# Antibody Fv variants against a bacterial plasmid stabilization protein

Target, plasmid stabilization protein: MKVKIDKSFEKDTKKVKDKKLLAKVADVIEQVQSSENNRGIKNLKKLKGSHNCYRIRVGEYRIGIIIEGEMVEFIRFLPRKNVYDQFP

Starting Fv, numbered sequentially along each chain: VH: QVQLVQSGAEVKKPGASVKVSCKASGYDFIIYFVHWVRQAPGQGLEWVGWILPLLDFAFYAQKFRGRVTMTRDTSISTAYMELSRLRSDDTAVYYCARLPYSQAPNSTAYWGRGTLVTVSS VL: QAVLTQPPSVSGAPGQRVTISCTGSSSNIGGGNDVHWYQQLPGTAPKLLIYGNNNRASGVPDRFSGSKSGTSASLAITGLQAEDEADYYCQSLASGRSSKVFGGGTQLTVL

Predicted structure:
């Protein structure tokens, strides 16, 4: 699938210094790029009440994404507690 | 047209460092891994590591940890590999590359032309 | 670093079929990781031939084919031509993802 990065996602990742967590984020980006459709994306869950909004679980964090066709836009990278309030 | 343009050949003495550049064009630089692969004269391909420019995060083959540093400058779409404490057996052509993804439609690879690094007394 | 084993050399006459093996283990090919194949002509950078075990890269003739079974992969070249004389490398992921591994390379000589 094609990947697009929102500026908010880039800012969120710059706040993180944990190398193990960053390695997992890199794995997610590679996994999404390697997938033909959203069924190939691990730890994916659709969010209620929002069109095409999903999250990917990464330890105690969540990656907020929008999926339209074969395009995946990475919007946020937040602690699990905060993703419900700040994404979309 | 995707291109990976590498810096020119270098001659170094043992104990020195070398920094090779790889300028990318024709694609979104920040979202694709930049791999570094070397090839000693008459030898096979040896993977050195990768950097994901988005995260400024690199992962190195165990053999090179402690001697290699991979960086990037996203403003000029350029990746760098620096190898320190050079030895004569570090003499090789150093390639930057985008390597294929397994399941992606039209998965492909792009290789720079290589940078010869010669380490001699 | 995990090792993918290739024969150091193979040879064939024009028009013949040759195969190049790439033998791994459960930690790489046998772990479900895909295999890619590269051709390297003398003095040039490697060129992708096969990706995802059996998909030909753009512009690669259909006489090149790849396969994977168990812990091994194979590149087949049919209708061998003089310009096929080159070095060939397999490549996969190491177990635990993130690492890449290349085979030792195979020198193909066209007789």
């Amino acid at each position: 699938m094609k990947v697009k990065i929102d500026k908010s996602f880039e800012k969120d990742t710059k706040k993180v210094k944990d190398k193990k967590l960053l390695a997992k984020v890199a794995d997610v980006i590679e996994q999404v790029q390697s997938s033909e459709n959203n069924r190939g994306i691990k730890n994916l869950k659709k969010l209620k009440g929002s069109h095409n909004c999903y999250r990917i679980r990464v330890g105690e964090y969540r990656i907020g994404i929008i999926i339209e066709g074969e395009m995946v836009e990475f919007i946020r990278f937040l602690p699990r507690k905060n993703v419900y309030d700040q994404f979309p | 047209q995707v291109q990976l343009v590498q810096s020119g050949a270098e001659v170094k003495k043992p104990g020195a460092s070398v920094k090779v550049s790889c300028k990318a064009s024709g694609y979104d630089f920040i979202i694709y891994f930049v791999h570094w692969v070397r090839q000693a004269p008459g030898q096979g391909l040896e993977w050195v590591g990768w950097i994901l420019p988005l995260l400024d995060f690199a992962f190195y083959a165990q053999k090179f940890r402690g001697r290699v540093t991979m960086t990037r400058d996203t403003s000029i779409s350029t990746a760098y590999m620096e190898l320190s404490r050079l030895r004569s057996d570090d003499t090789a052509v150093y390639y930057c590359a985008r390597l294929p993804y397994s399941q992606a439609p039209n998965s492909t690879a792009y290789w720079g032309r290589g940078t010869l690094v010669t380490v001699s007394s | 670093q995990a090792v993918l084993t290739q024969p150091p050399s193979v040879s064939g006459a024009p028009g013949q079929r040759v195969t190049i093996s790439c033998t791994g283990s459960s930690s790489n090919i046998g772990g479900g990781n895909d295999v890619h194949w590269y051709q390297q002509l003398p003095g040039t950078a490697p060129k992708l031939l096969i990706y995802g075990n059996n998909n030909r890269a753009s512009g690669v003739p259909d006489r090149f084919s790849g396969s994977k079974s168990g812990t091994s992969a194979s590149l087949a070249i049919t209708g061998l031509q003089a310009e096929d004389e080159a070095d060939y490398y397999c490549q996969s992921l190491a177990s635990g993802r993130s690492s890449k591994v290349f085979g030792g390379g195979t020198q193909l000589t066209v007789l």

Every complex described here is modelled, and every binding outcome is a prediction rather than a measurement.

## 1. Heavy-chain p.Tyr101Gly

Plainly put, does p.Tyr101Gly help or harm predicted binding?

Result: Neither, really. Heavy-chain Tyr101, in CDR-H3, lies against target Glu30, Gln33 and Ser34 and hydrogen-bonds to Gln33. Glycine only grazes target Glu30 and Ser34, so the ring appears to add little overall despite its contacts. The starting design remains the current lead.

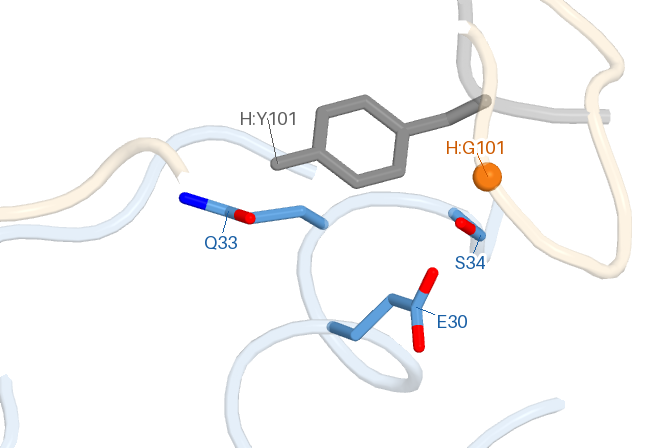
Heavy-chain p.Tyr101Gly, with the old side chain in gray, the new residue in orange, and target Glu30, Gln33 and Ser34 in blue. These views use one predicted model apiece and draw its polar contacts as dashes; some don't hold up in repeat predictions, and the text doesn't count them.

## 2. Heavy-chain p.Phe57Met and p.Tyr101Ser

What is your call on p.Phe57Met with p.Tyr101Ser: keep, cut, or indifferent?

Result: Cut; predicted binding worsens greatly. In CDR-H2, heavy-chain Met57 retains the phenylalanine's contacts with target Leu22 and Ala23 but loses Lys19. Heavy-chain Ser101 meets only target Ser34. Packing thins in both places, and the blame cannot be assigned to either swap.

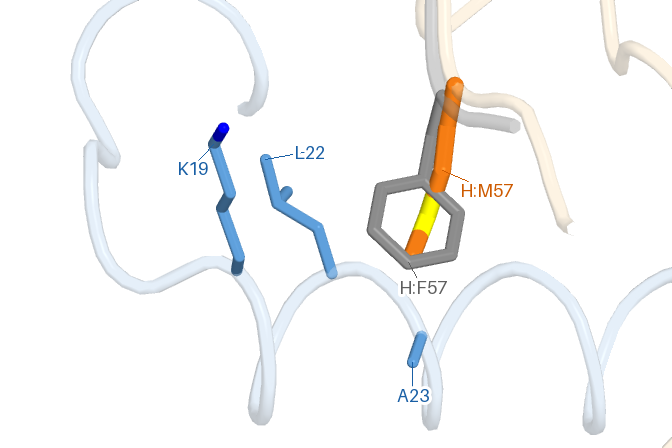
Heavy-chain p.Phe57Met beside target Lys19, Leu22 and Ala23.

## 3. Heavy-chain p.Leu54Met and p.Phe57Tyr

Is binding lost with p.Leu54Met and p.Phe57Tyr?

Result: Yes, predicted binding declines steeply. In the current lead, heavy-chain Leu54 of CDR-H2 nestles against target Ile5, Phe9 and Glu10, while heavy-chain Phe57 covers target Lys19, Leu22 and Ala23. Methionine adds flexibility and tyrosine a hydroxyl, but the mutant cannot be placed reliably on the target, so no new contacts explain the decline.

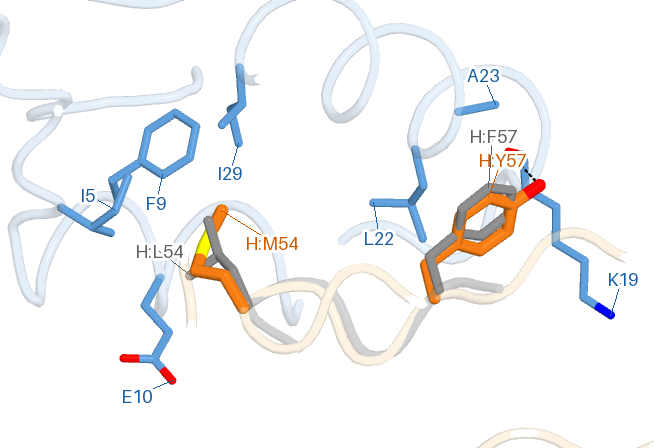
Heavy-chain p.Leu54Met and p.Phe57Tyr with target Ile5, Phe9, Glu10, Lys19, Leu22 and Ala23.

## 4. Heavy-chain p.Leu52Thr and p.Leu55Tyr

Do p.Leu52Thr and p.Leu55Tyr together help or harm predicted binding?

Result: They harm it severely. Both heavy-chain leucines, in CDR-H2, touch target Ala26, and the one at 55 also reaches target Thr13, Leu22 and Val25. The mutant has no dependable modelled position. This largely nonpolar patch may resist added polarity or a bulky ring, though the swaps are not separated here.

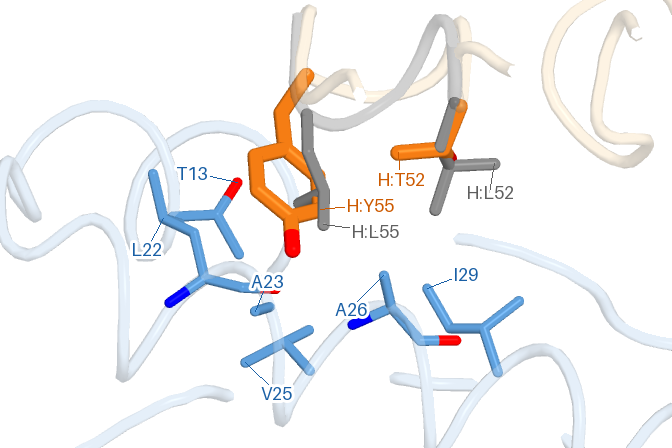
Heavy-chain p.Leu52Thr and p.Leu55Tyr, overlaid on the earlier design's pose, with target Thr13, Leu22, Val25 and Ala26.

## 5. Heavy-chain p.Phe33His

Keep, cut, or indifferent: where does p.Phe33His belong?

Result: Cut; computed binding worsens. Heavy-chain His33, in CDR-H1, rests on target Ala26 and Glu30 just as phenylalanine does. Elsewhere, heavy-chain Trp50 gains target Ala26, and heavy-chain Ile31 loses target Val3. The new ring is smaller and more polar, but these contacts offer no clear explanation.

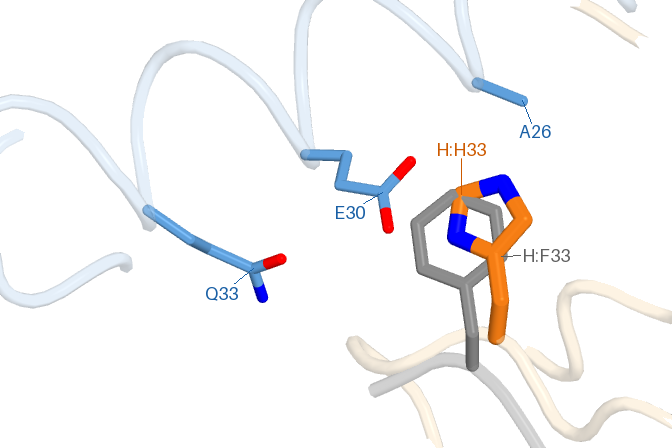
Heavy-chain p.Phe33His near target Ala26, Glu30 and Gln33.

## 6. Heavy-chain p.Phe57Val and p.Gln103Arg

Is binding lost with p.Phe57Val and p.Gln103Arg?

Result: No, it is predicted to be preserved. Heavy-chain Val57 holds target Leu22 and Ala23 but gives up Lys19, and heavy-chain Leu54 loses target Phe9. In CDR-H3, heavy-chain Gln103 skims target Ser34 and Glu36, whereas arginine skims only Ser34. The swaps may each be neutral or may cancel. The starting design is still the current lead.

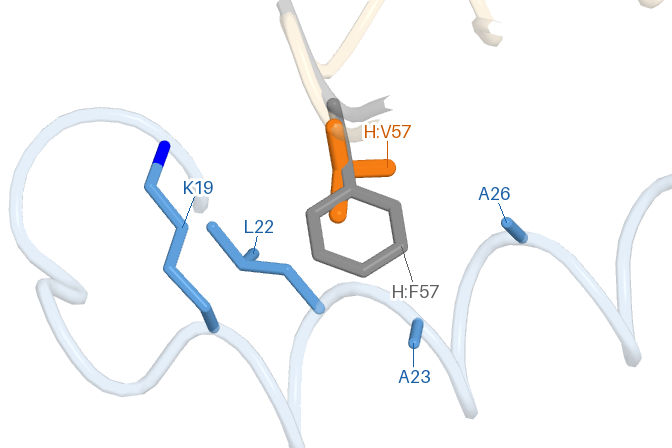
Heavy-chain p.Phe57Val with target Lys19, Leu22, Ala23 and Ala26.

## 7. Heavy-chain p.Leu54Tyr

Does p.Leu54Tyr help or harm modelled binding?

Result: Harms. Heavy-chain Tyr54 keeps the leucine's contacts with target Ile5, Phe9 and Glu10, adds Ile29 and hydrogen-bonds to Thr13. Meanwhile, heavy-chain Leu55 loses its contact with that same threonine. The larger ring may disturb its neighbour, a reminder that extra contacts need not mean a better fit.

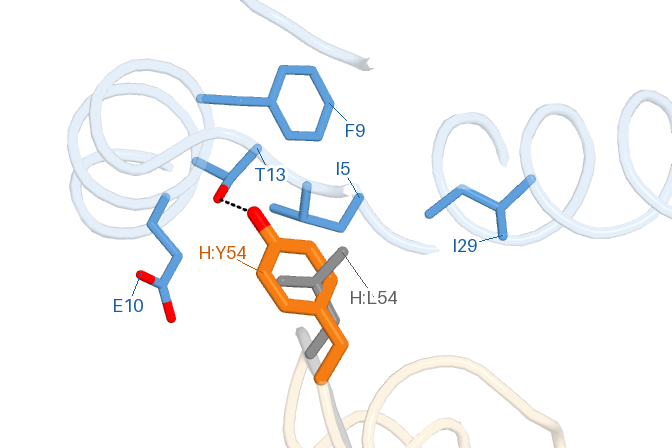
Heavy-chain p.Leu54Tyr among target Ile5, Phe9, Glu10, Thr13 and Ile29.

## 8. Heavy-chain p.Phe57Thr and p.Ala104Ser

What is the call on p.Phe57Thr with p.Ala104Ser: keep, cut, or indifferent?

Result: Cut; binding is expected to worsen. Heavy-chain Thr57 retains target Leu22 but loses Lys19 and Ala23. In CDR-H3, heavy-chain Ala104 touches target Ser34 and shares a backbone hydrogen bond with it, while serine makes no lasting contact. Either polar replacement could be responsible.

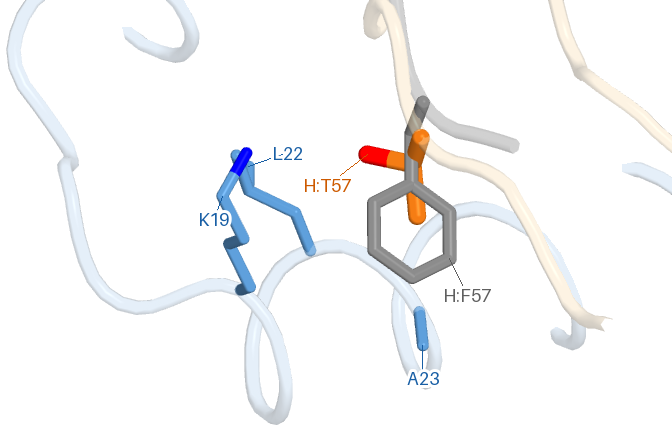
Heavy-chain p.Phe57Thr beside target Lys19, Leu22 and Ala23.

## 9. Heavy-chain p.Tyr101Leu

Is binding lost with p.Tyr101Leu?

Result: No, the prediction is a gain. Heavy-chain Leu101 sits against target Gln33, without the tyrosine's hydrogen bond or its packing against target Glu30 and Ser34. The contacts alone do not explain this. Since glycine is also tolerated, the ring seems dispensable, and a compact nonpolar group may fit more comfortably. This mutant becomes the current lead.

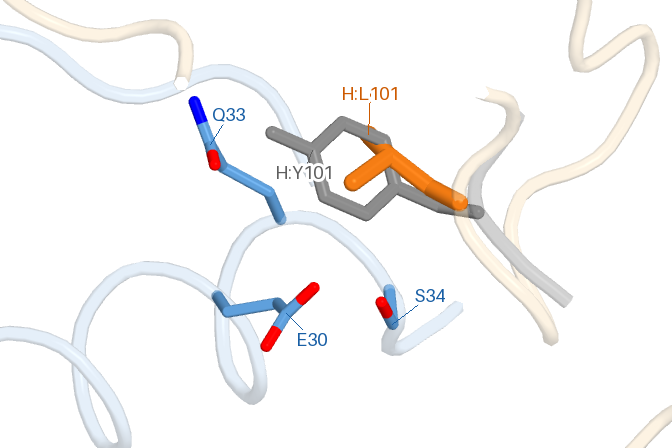
Heavy-chain p.Tyr101Leu with target Glu30, Gln33 and Ser34.

## 10. Heavy-chain p.Leu55Ser

Does p.Leu55Ser help or harm predicted binding?

Result: It harms it greatly. In the current lead, heavy-chain Leu55 presses against target Thr13, Val25 and Ala26. With serine, no trustworthy arrangement of the complex emerges. A small polar side chain probably cannot cover this nonpolar surface, and the earlier mutant containing tyrosine here is also consistent with a preference for leucine.

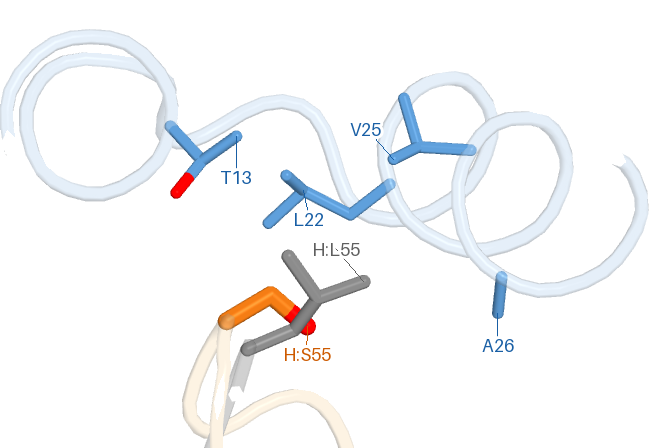
Heavy-chain p.Leu55Ser with target Thr13, Leu22, Val25 and Ala26.

## 11. Heavy-chain p.Phe33Glu and p.Gln103Glu

Keep, cut, or indifferent for p.Phe33Glu with p.Gln103Glu?

Result: Indifferent; predicted binding is flat. Heavy-chain Glu33 trades packing against target Ala26 and Glu30 for a negative charge near that acidic residue. Heavy-chain Glu103 only brushes target Ser34, which glutamine contacts more fully in the current lead.

Backbone hydrogen bonds from heavy-chain Ile31 to target Gln33 and from heavy-chain Ala104 to target Ser34 disappear, as does the salt bridge between light-chain Lys100 and target Glu30. Heavy-chain Ser102 gains a backbone hydrogen bond to target Glu30, which hardly explains why the losses are tolerated. Neither swap is carried forward.

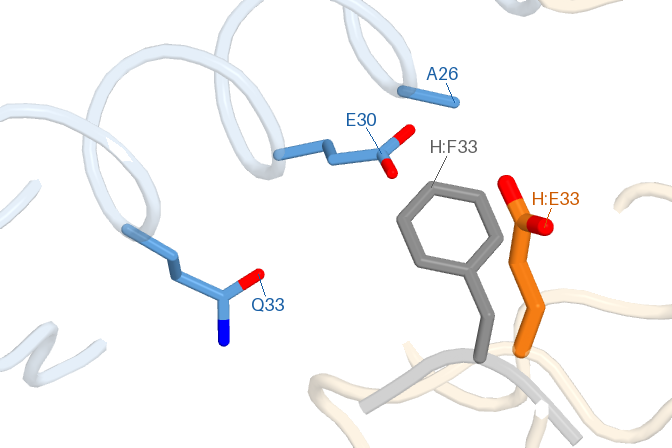
Heavy-chain p.Phe33Glu near target Ala26, Glu30 and Gln33.

## 12. Heavy-chain p.Phe57Val

Is binding lost when p.Phe57Val alone is added to the current lead?

Result: No, modelled binding improves. Heavy-chain Val57 again keeps target Leu22 and Ala23 and releases Lys19. This time, the backbone of heavy-chain Asp56 hydrogen-bonds to that lysine, heavy-chain Leu101 reaches target Ser34, and light-chain Ser98 hydrogen-bonds to target Asp27. Heavy-chain Ile31 and Leu54 lose target Val3 and Phe9, respectively. The smaller side chain may let the Fv settle differently. This mutant becomes the current lead.

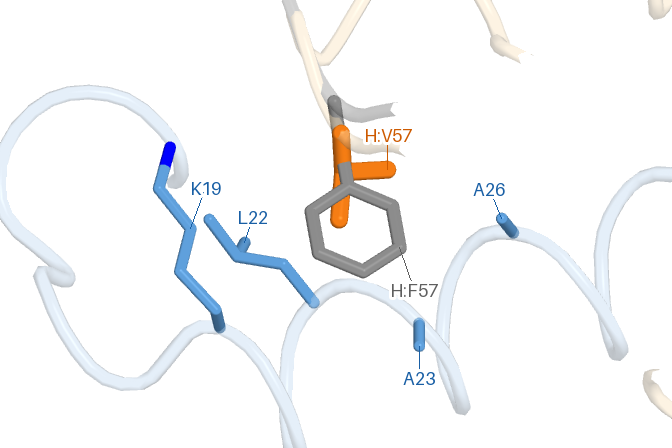
Heavy-chain p.Phe57Val beside target Lys19, Leu22, Ala23 and Ala26.

## 13. Heavy-chain p.Phe33His and p.Gln103Arg

Plainly, does pairing p.Phe33His with p.Gln103Arg help or harm predicted binding?

Result: It helps. Heavy-chain His33 preserves the contacts with target Ala26 and Glu30. Heavy-chain Arg103 keeps the backbone hydrogen bond that glutamine now makes to target Ser34, though not its packing, and heavy-chain Ile31 loses target Ile5. These contacts do not account for the gain. Histidine alone fares worse in the starting design, so its effect may depend on the other swaps. Both changes enter the current lead.

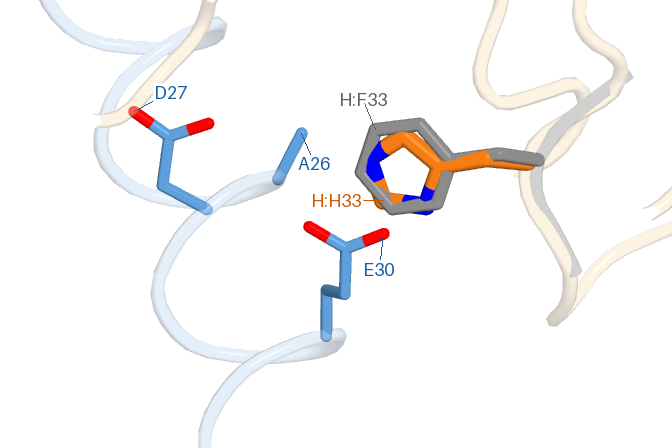
Heavy-chain p.Phe33His with target Ala26, Asp27 and Glu30.

## 14. Heavy-chain p.Asp28Asn and p.Ala104Val

Your call on p.Asp28Asn with p.Ala104Val: keep, cut, or indifferent?

Result: Indifferent; computed binding is about level. Heavy-chain position 28, in CDR-H1, makes no sustained contact with either side chain. Heavy-chain Val104, like alanine in the current lead, only grazes target Gln33 and Ser34. Target Ser34 loses its packing with heavy-chain Leu101 and its backbone bond with heavy-chain Arg103, apparently at little net cost. The current lead stands.

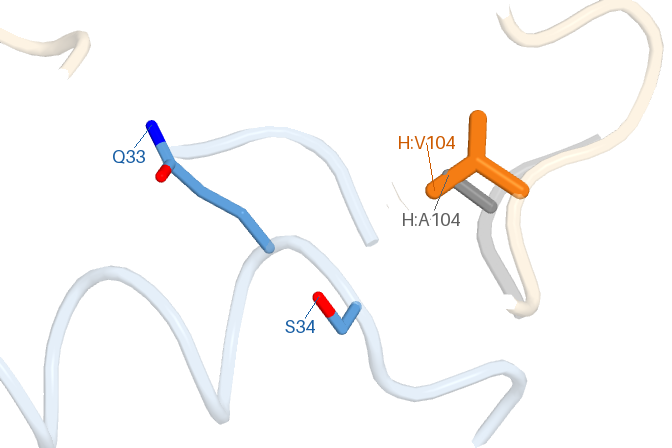
Heavy-chain p.Ala104Val near target Gln33 and Ser34.

## 15. Heavy-chain p.Tyr32Pro

Is binding lost with p.Tyr32Pro?

Result: Yes, predicted binding falls sharply. Heavy-chain Tyr32, in CDR-H1, leans on target Gln33, whereas proline has no stable contact. Neighbouring heavy-chain Ile31 regains target Val3 and Ile5 but loses its backbone hydrogen bond to target Gln33. Proline restricts the backbone and may reshape the loop. The swap is dropped.

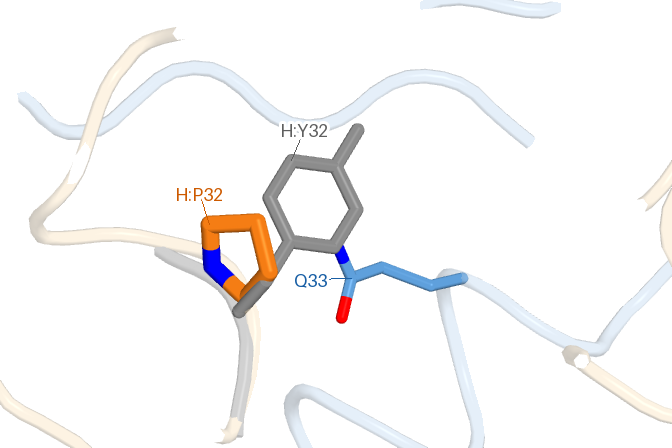
Heavy-chain p.Tyr32Pro beside target Gln33.

## What does this target want from a binder?

The best design is mutant 13, which carries heavy-chain p.Phe33His, p.Phe57Val, p.Tyr101Leu and p.Gln103Arg and is predicted to bind far better than the start.

Its sequence: VH: QVQLVQSGAEVKKPGASVKVSCKASGYDFIIYHVHWVRQAPGQGLEWVGWILPLLDVAFYAQKFRGRVTMTRDTSISTAYMELSRLRSDDTAVYYCARLPLSRAPNSTAYWGRGTLVTVSS VL: QAVLTQPPSVSGAPGQRVTISCTGSSSNIGGGNDVHWYQQLPGTAPKLLIYGNNNRASGVPDRFSGSKSGTSASLAITGLQAEDEADYYCQSLASGRSSKVFGGGTQLTVL

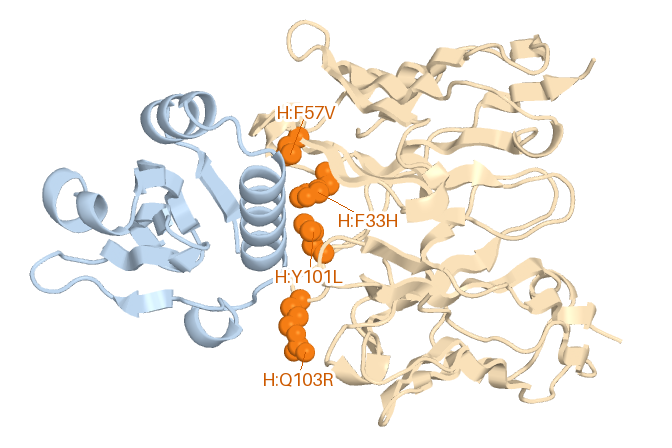
The whole final complex, with the target in pale blue, the binder in pale orange and the side chains that differ from the start as orange spheres.

The predictions favor aliphatic side chains in CDR-H2. Heavy-chain Leu54 meets target Ile5 and Glu10, and heavy-chain Leu55 covers target Thr13, Val25 and Ala26. Heavy-chain Trp50 and Leu52 also touch target Ala26, though neither is tested alone. At heavy-chain 57, compact valine is favored against target Leu22 and Ala23, at least with leucine at heavy-chain 101.

Around target Gln33 and Ser34, they favor that leucine over tyrosine, along with a CDR-H1 that retains heavy-chain Tyr32 and the backbone hydrogen bond from heavy-chain Ile31. Heavy-chain His33 and Arg103 are supported only as a pair. Light-chain Ser98 and Lys100 supply polar partners for target Asp27 and Glu30, while light-chain Arg97 lies near the like-charged target Lys42; none of these light-chain positions is varied.

In the heavy chain, the predictions argue most directly against serine at 55, proline at 32, tyrosine at 54, and histidine alone at 33 in the starting design. Methionine, tyrosine and threonine at 57 appear only in poorer double mutants, so the case against them is less certain.